Side-chain changes in a nanobody designed against a Pseudoalteromonas orphan protein

The surface that the nanobody covers on its target, an orphan protein from Pseudoalteromonas, comprises one face of a helix, an acidic loop and the adjoining strands. All structures and binding outcomes here are computer predictions, not measurements.

Target sequence: MLSKYVSALAMCGLLVLSPFTYADLSSVPKPDNLDIRMQLDDEYPMILTGFVRLNAQQVLNFYFDKLGDPTNMVEEIGRQTLFFKQSNETIKISVYQQNDWTEISIMVTQ

Starting nanobody: DVQLQASGGGSVQAGGSLRLSCVASQNISNRNYVGWYRQVPGSQRERVALIFSGYTHYAGSVEGRFTISRDNAKNSIYLQMNNLKPEDSAVYYCRALFEESYWGQGTQVTVSS

Co-folded model of the target and the binder:
């Protein structure tokens, strides 16, 4: 029994890779100069909200280029929401332009 | 379900133009993601152009030469292709996303030098 714990600790190479599996929202693409206003990434759902000086067309193009084809899309008054599936995660990108700024909201669920 | 009928392909010399059309069997609206894709044998299908919520997006290789449009009253999606190049030769597919993706049958575009 005790030797199994020692062997698990000796296999720290797997734990070195774990920093990228202790997910925050850093793996989700973000436009340059995103002014992050809120980030909650301790557990699912992980959430990030920020503002960027790009118009909605530019922000949507960024996510189509970086994440490919969405699995679903929703349009509400002035708000476009894209859903992407990657591995076991769903990435929800909400885009809402307000004058010279566009609000980006990212939610990652499992 | 939804059926998409693509047409307008053909052969053209480099520098020429073609207009692809795709007719859907159900109403499409600005809420529906619609797009054109192309595939060369042995390669994966690539997105050429899309429309969503009044916004358009183009692959870099066709930007400035291709124009996607739609006429919701006719349930139709179009791809105007100008200044065609031999590398644009492929089978072109239209796509519409409702609750799930629906694909048209391909239409061959062949551009000769």
């Amino acid at each position: 029994m005790l030797s199994k714990y020692v062997s698990a600790l000796a296999m720290c190479g797997l734990l070195v890779l774990s920093p990228f599996t202790y997910a925050d929202l850093s793996s989700v693409p973000k436009p340059d100069n995103l002014d992050i206003r809120m980030q909650l990434d301790d557990e699912y759902p992980m959430i990030l909200t920020g503002f960027v000086r790009l118009n909605a067309q530019q922000v949507l193009n960024f996510y189509f280029d970086k994440l490919g084809d969405p699995t679903n899309m929703v349009e509400e008054i002035g708000r476009q929401t894209l859903f992407f599936k990657q591995s076991n995660e769903t990435i929800k990108i909400s885009v809402y332009q307000q004058n010279d700024w566009t609000e980006i909201s990212i939610m990652v669920t499992q | 379900d939804v059926q998409l009928q693509a047409s307008g392909g053909g052969s053209v010399q480099a520098g020429g133009s073609l207009r692809l059309s795709c007719v859907a069997s159900q109403n499409i609206s600005n809420r529906n993601y619609v797009g054109w894709y192309r595939q060369v044998p042995g390669s994966q299908r690539e997105r050429v152009a899309l429309i969503f919520s009044g916004y358009t997006h183009y692959a870099g290789s066709v930007e400035g030469r291709f124009t996607i449009s739609r006429d919701n009253a006719k349930n139709s999606i179009y791809l105007q292709m100008n200044n065609l190049k031999p590398e644009d030769s492929a089978v072109y597919y239209c796509r519409a996303l409702f609750e799930e993706s629906y694909w048209g049958q391909g239409t061959q575009v062949t551009v000769s030098s």

Numbering is sequential along each chain and follows no antibody scheme; residues belong to the binder unless assigned to the target. Initially, Y33, Y37, R47 and R95 surround target D69 with hydrogen bonds and salt bridges. In CDR2, L50, Y55, T56 and H57 meet the helix, while F52 and S53 face the strands. Each variant is made from, and compared with, the best design so far, called the template.

Provided R31S and S53L are present, the binder's hold on the target is predicted to loosen. R31 in CDR1 only grazes target E75, whereas S53 hydrogen-bonds to it. Leucine has no hydroxyl to offer this acidic residue, which may explain the loss, but the variant cannot be placed reliably and the two changes are not separated.

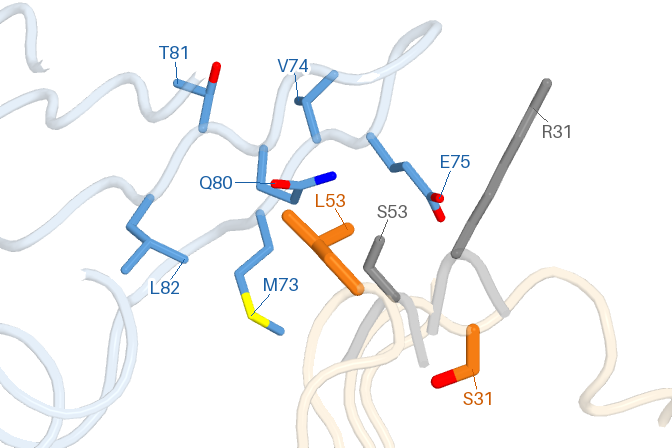
R31S and S53L laid onto the template's pose near target V74, E75 and Q80, with old side chains gray, new ones orange and target residues blue. Dashes in these pictures mark polar contacts in a single prediction; the text counts only contacts that most of the models share.

Carrying S53L and Y55K, the modelled complex appears less stable than the template. Besides the serine hydroxyl, this pair removes an aromatic ring that rests against target A56, Q57, L60 and Q80. No dependable pose emerges, and either change could be responsible.

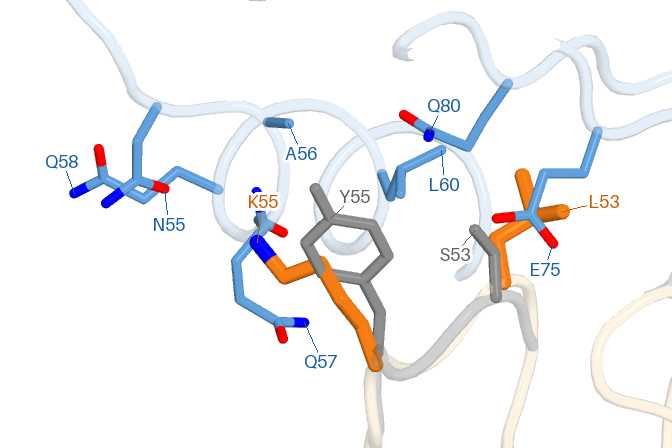
S53L and Y55K laid onto the template's pose near target Q57, L60, E75 and Q80.

The S53A variant is expected to bind about as well as the template, and is not kept. Alanine loses the hydrogen bond to target E75 but still touches that residue, and F52 gains contact with target V74 and E75. In this pose the hydroxyl seems dispensable if the side chain stays small.

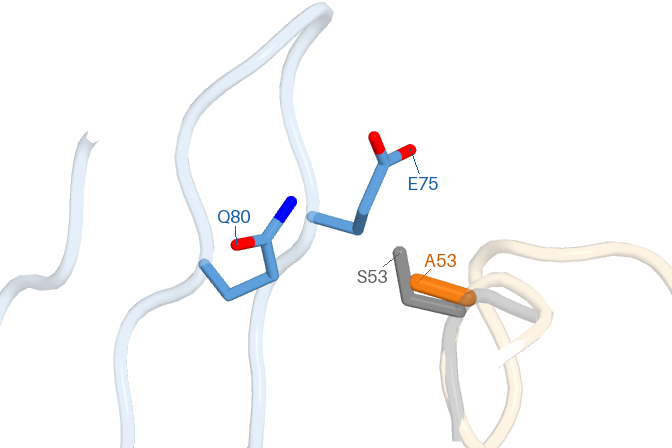
S53A beside target E75 and Q80.

The F52G form of the binder is predicted to grip the target less tightly. F52 lies against target M73, Q80 and L82, and glycine has no side chain to cover this largely nonpolar patch. Uncompensated loss of that packing is a plausible cause, although the variant's placement is uncertain.

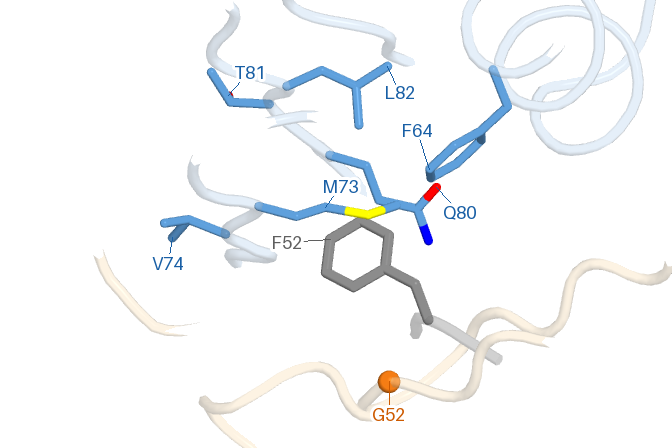
F52G with target M73, Q80 and L82.

As for Y55E, the binder ends up binding worse in the prediction, with no well-defined pose. Glutamate replaces the ring that covers target A56, Q57 and L60 on the helix. It also brings negative charge toward an already acidic surface, which may add to the cost.

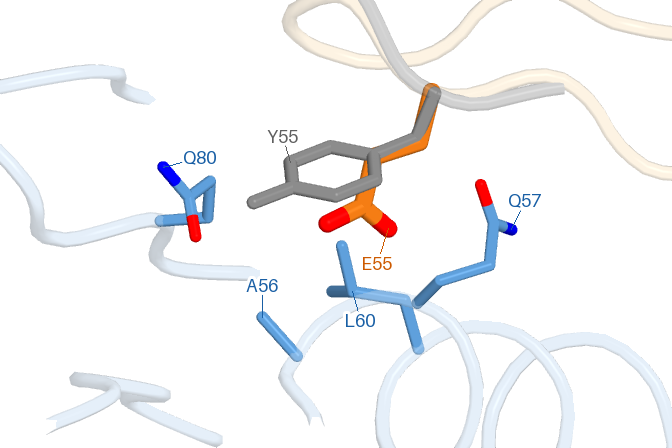
Y55E laid onto the template's pose near target A56, Q57, L60 and Q80.

With L50G and T56S present, the binder's hold is expected to loosen. L50 makes hydrophobic contact with target F64, while T56 bonds to target Q57 through its backbone, as serine could also do. The missing leucine is therefore the likelier cause, though there is no reliable structure to confirm it.

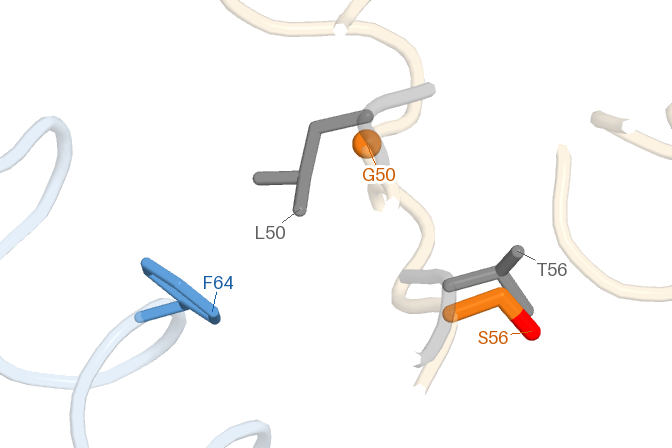
L50G and T56S with target F64.

Carrying Y55D, the complex is computed to be less stable than the template. Aspartate is short and charged, a poor substitute for a ring spanning the target's helix and Q80. Its contacts are unresolved, but the result agrees with Y55E in suggesting that an acid does not suit this position.

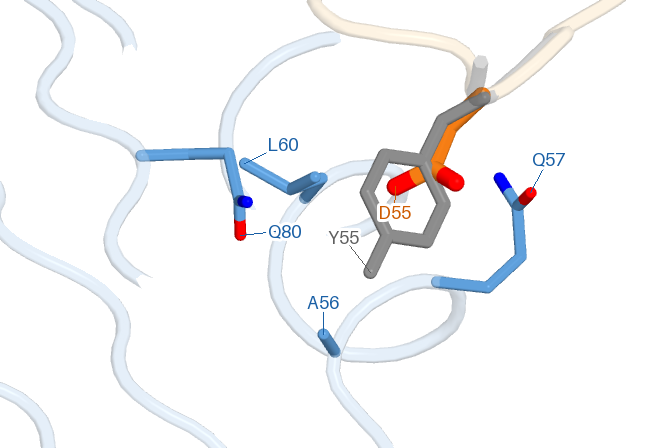
Y55D laid onto the template's pose near target A56, Q57, L60 and Q80.

The Y33R variant is predicted to bind less avidly than the template. Y33 in CDR1 hydrogen-bonds to target D69 and leans on target P70 and M73. Arginine could in principle pair with the aspartate, yet no convincing pose results, so the ring's packing may matter more than a complementary charge.

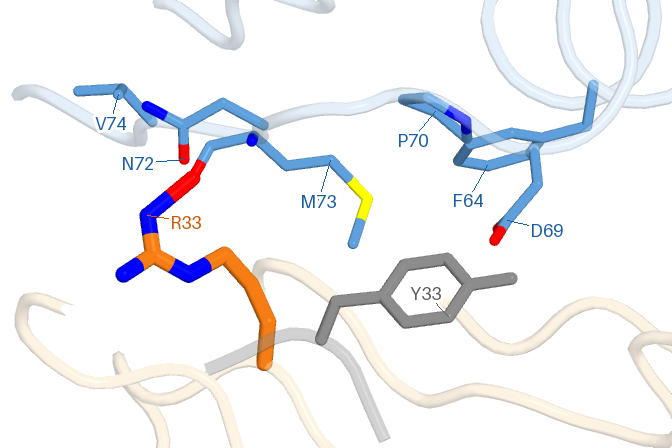
Y33R with target D69, P70 and M73.

The form with F52G and Y55K is predicted to grip the target far more tightly, and becomes the template. The binder shifts on the surface. G52 gives up the phenylalanine's packing and only brushes target E75. K55 leaves the helix, lies along target E75, G78 and Q80, and bonds to E75 through its backbone. R31 gains a salt bridge to target E76, and R31 and Y33 pair backbone to backbone with target E75 and M73, respectively. In exchange, Y33 releases target D69 and P70, and R47 loses its bond to the backbone of target F64.

Removing two rings may let CDR1 settle along the target strand, with lysine suiting the acidic surroundings. Because F52G alone is unfavorable, the gain needs Y55K; whether it also needs G52 is not established.

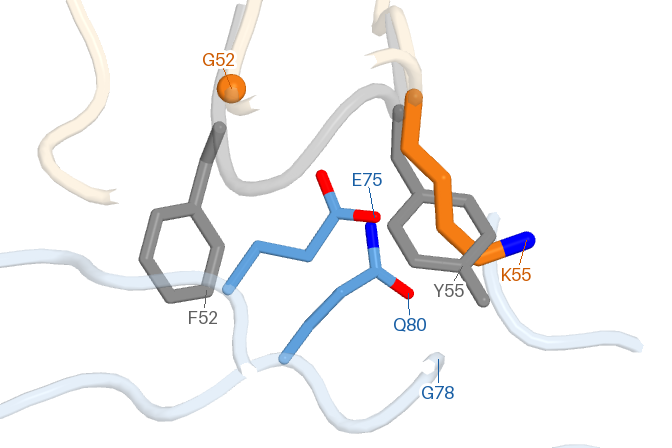
F52G and Y55K near target E75, G78 and Q80, with the old binder laid onto the new pose.

As for R31S and S53L on this new template, predicted binding ends up far worse, and no pose is trustworthy. R31 now has a salt bridge to target E76 to lose, and S53 holds target E75 through both backbone and hydroxyl. This variant alone cannot tell the two losses apart.

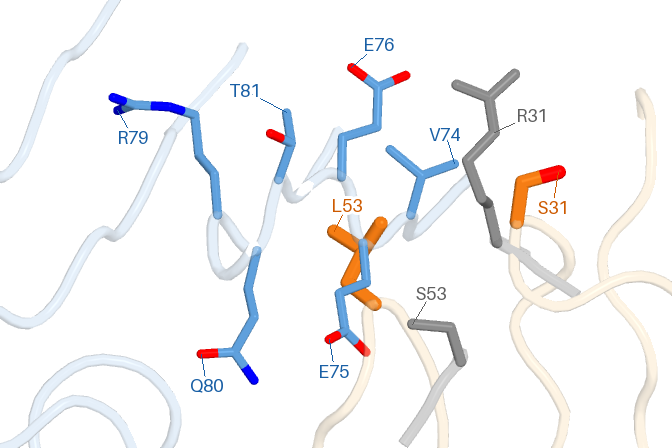
R31S and S53L laid onto the template's pose near target E75, E76 and Q80.

When S53L alone is present, the computed hold loosens sharply. Leucine is thus sufficient for a large loss. Its own contacts cannot be assigned, but it removes the hydroxyl bond to target E75, and its bulk probably keeps the CDR2 backbone from approaching that residue.

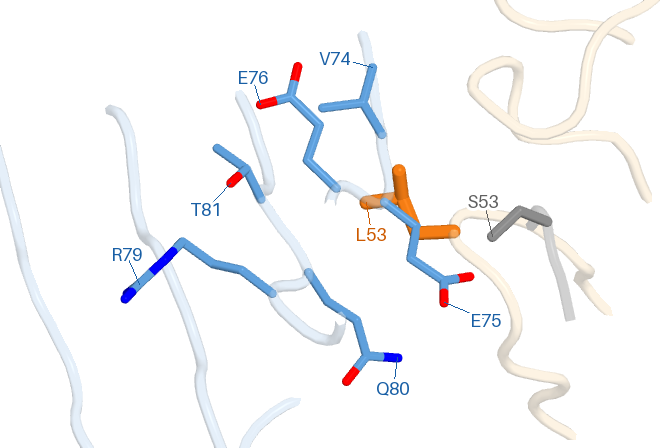
S53L laid onto the template's pose near target V74, E75 and Q80.

Carrying R31S and K55Y, the modelled complex appears far less stable than the template and has no settled arrangement. Serine cannot keep the salt bridge to target E76, and tyrosine puts a rigid, neutral ring where flexible lysine follows target E75, G78 and Q80. The return of tyrosine is suspect, since G52 with Y55 has already fared poorly.

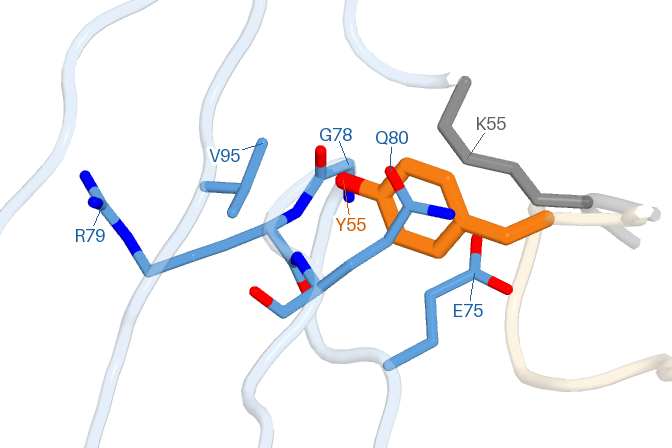
K55Y laid onto the template's pose near target E75, G78 and Q80.

The variant with N32F and S53G is expected to bind far less avidly than the template. N32 in CDR1 lightly touches target N72, M73 and V74, where a phenyl ring may not fit. Glycine at 53 removes the hydroxyl that bonds to target E75 and may make the loop more mobile. Without a reliable pose, the cause stays open.

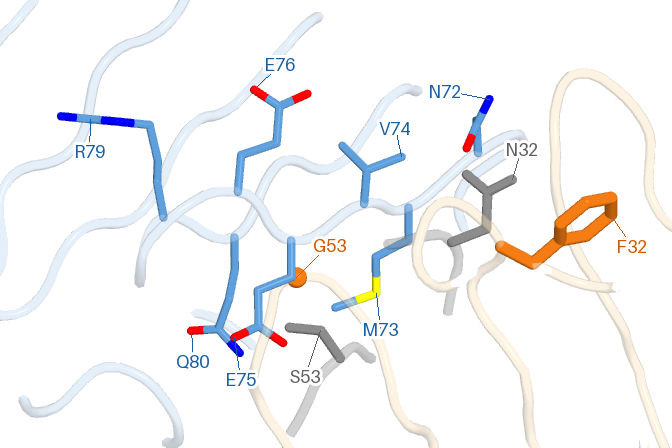
N32F and S53G laid onto the template's pose near target N72, M73, V74 and E75.

The Y33S form grips the target less tightly in the prediction. Y33 lies across target M73, V74 and E75 and hydrogen-bonds to target Q80, whereas serine bonds to the backbone of target P70, T71 and N72. The binder shifts, and the S53 backbone trades target E75 for N72 and M73, while R31 loses its bonds to target E75 and E76. The ring appears to hold the binder in register along the strand, a role that the new hydrogen bonds do not replace.

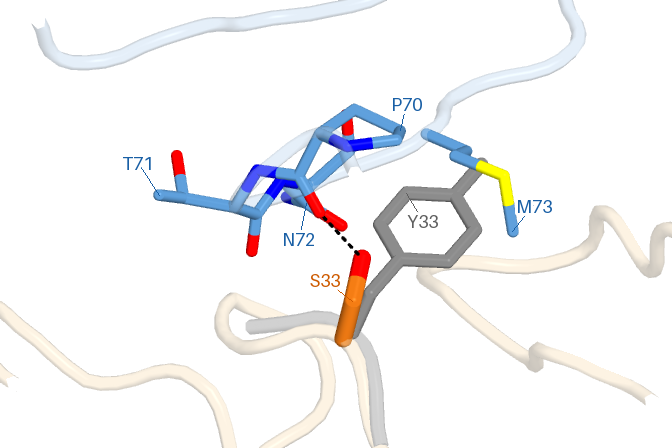
Y33S near target P70, T71, N72 and M73, with the old binder laid onto the new pose.

As for R31S alone, the binder ends up with better predicted binding, and this variant becomes the template. Serine keeps the backbone pairing with target E75 but gives up the packing and salt bridge with target E76, so the contacts do not explain the gain. The result points to S53L and K55Y as the harmful partners in the earlier pairs with R31S.

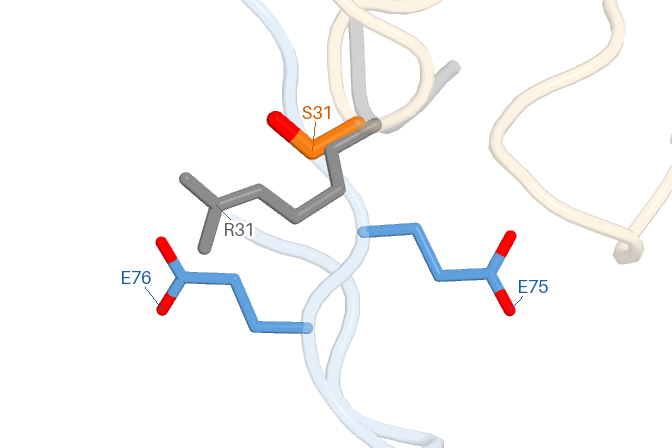
R31S beside target E75 and E76.

With F98M present, the binder's hold is expected to stay about the same, and the template is retained. Either side chain at this CDR3 position only skims target T71 and N72. R95 gains a bond to the backbone of target P70, which may offset packing lost between L50 and target F64 and M73, and between L97 and target P70.

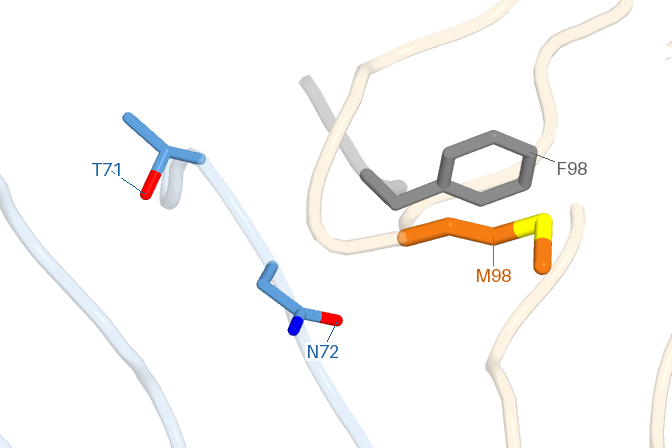
F98M beside target T71 and N72.

Carrying S53L and G54R, the complex is predicted to be far less stable than the template. Both original residues hydrogen-bond to target E75 through their backbones, and the variant cannot be positioned with confidence. S53L is already very damaging alone, so little can be concluded about the arginine.

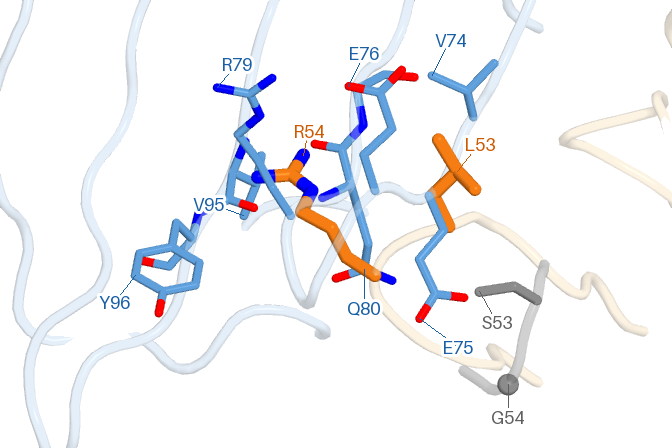
S53L and G54R laid onto the template's pose near target E75, E76, R79 and Q80.

The G54Y variant is expected to bind far less avidly than the template. Tyrosine rests against target E75 but loses glycine's backbone bond to it. K55 also parts from target G78 and Q80, and the hydrogen bond from Y33 to target Q80 gives way to simple packing. This turn probably depends on glycine's small size or backbone freedom.

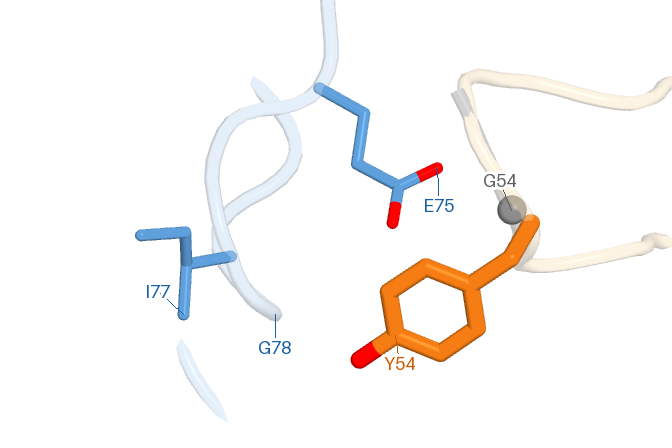
G54Y with target E75, I77 and G78.

The best design overall carries R31S, F52G and Y55K. It is predicted to bind far better than the starting nanobody, with moderate confidence in the modelled interface.

Final sequence: DVQLQASGGGSVQAGGSLRLSCVASQNISNSNYVGWYRQVPGSQRERVALIGSGKTHYAGSVEGRFTISRDNAKNSIYLQMNNLKPEDSAVYYCRALFEESYWGQGTQVTVSS

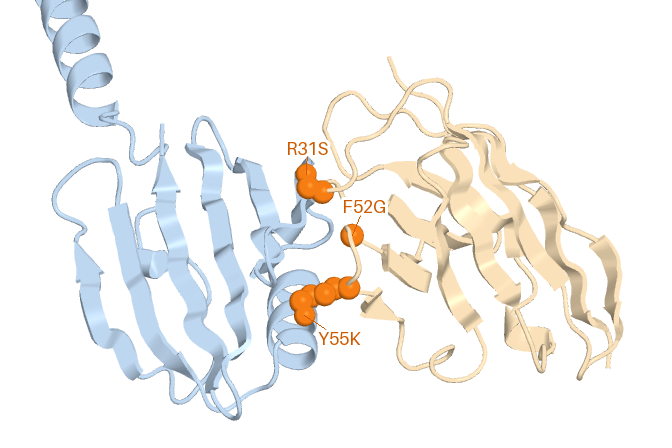
The whole final complex, with the target pale blue, the binder pale orange and the side chains that differ from the start as orange spheres.

The predictions favor a binder that pairs its backbone with the target's exposed strand, with S31 meeting target E75, Y33 and L97 meeting target M73, and E99 meeting target T71. CDR2 gathers around target E75 through the backbones of positions 53 to 55 and the S53 hydroxyl. Y37 and R47 hold target D69, E99 forms a salt bridge with target K85, L50 covers target F64 and M73, and T56 and H57 engage the helix, although none of these is changed singly.

The favored side chains are a small serine at 31, an aromatic tyrosine at 33, probably a hydrophobic residue at 50, serine at 53, glycine at 54, and lysine at 55 accompanied by glycine at 52. Position 98 accepts phenylalanine or methionine. The predictions argue against bulk at 53 or 54, loss of the ring at 33, tyrosine at 55 once 52 is glycine and, at least in the starting pose, an acid at 55.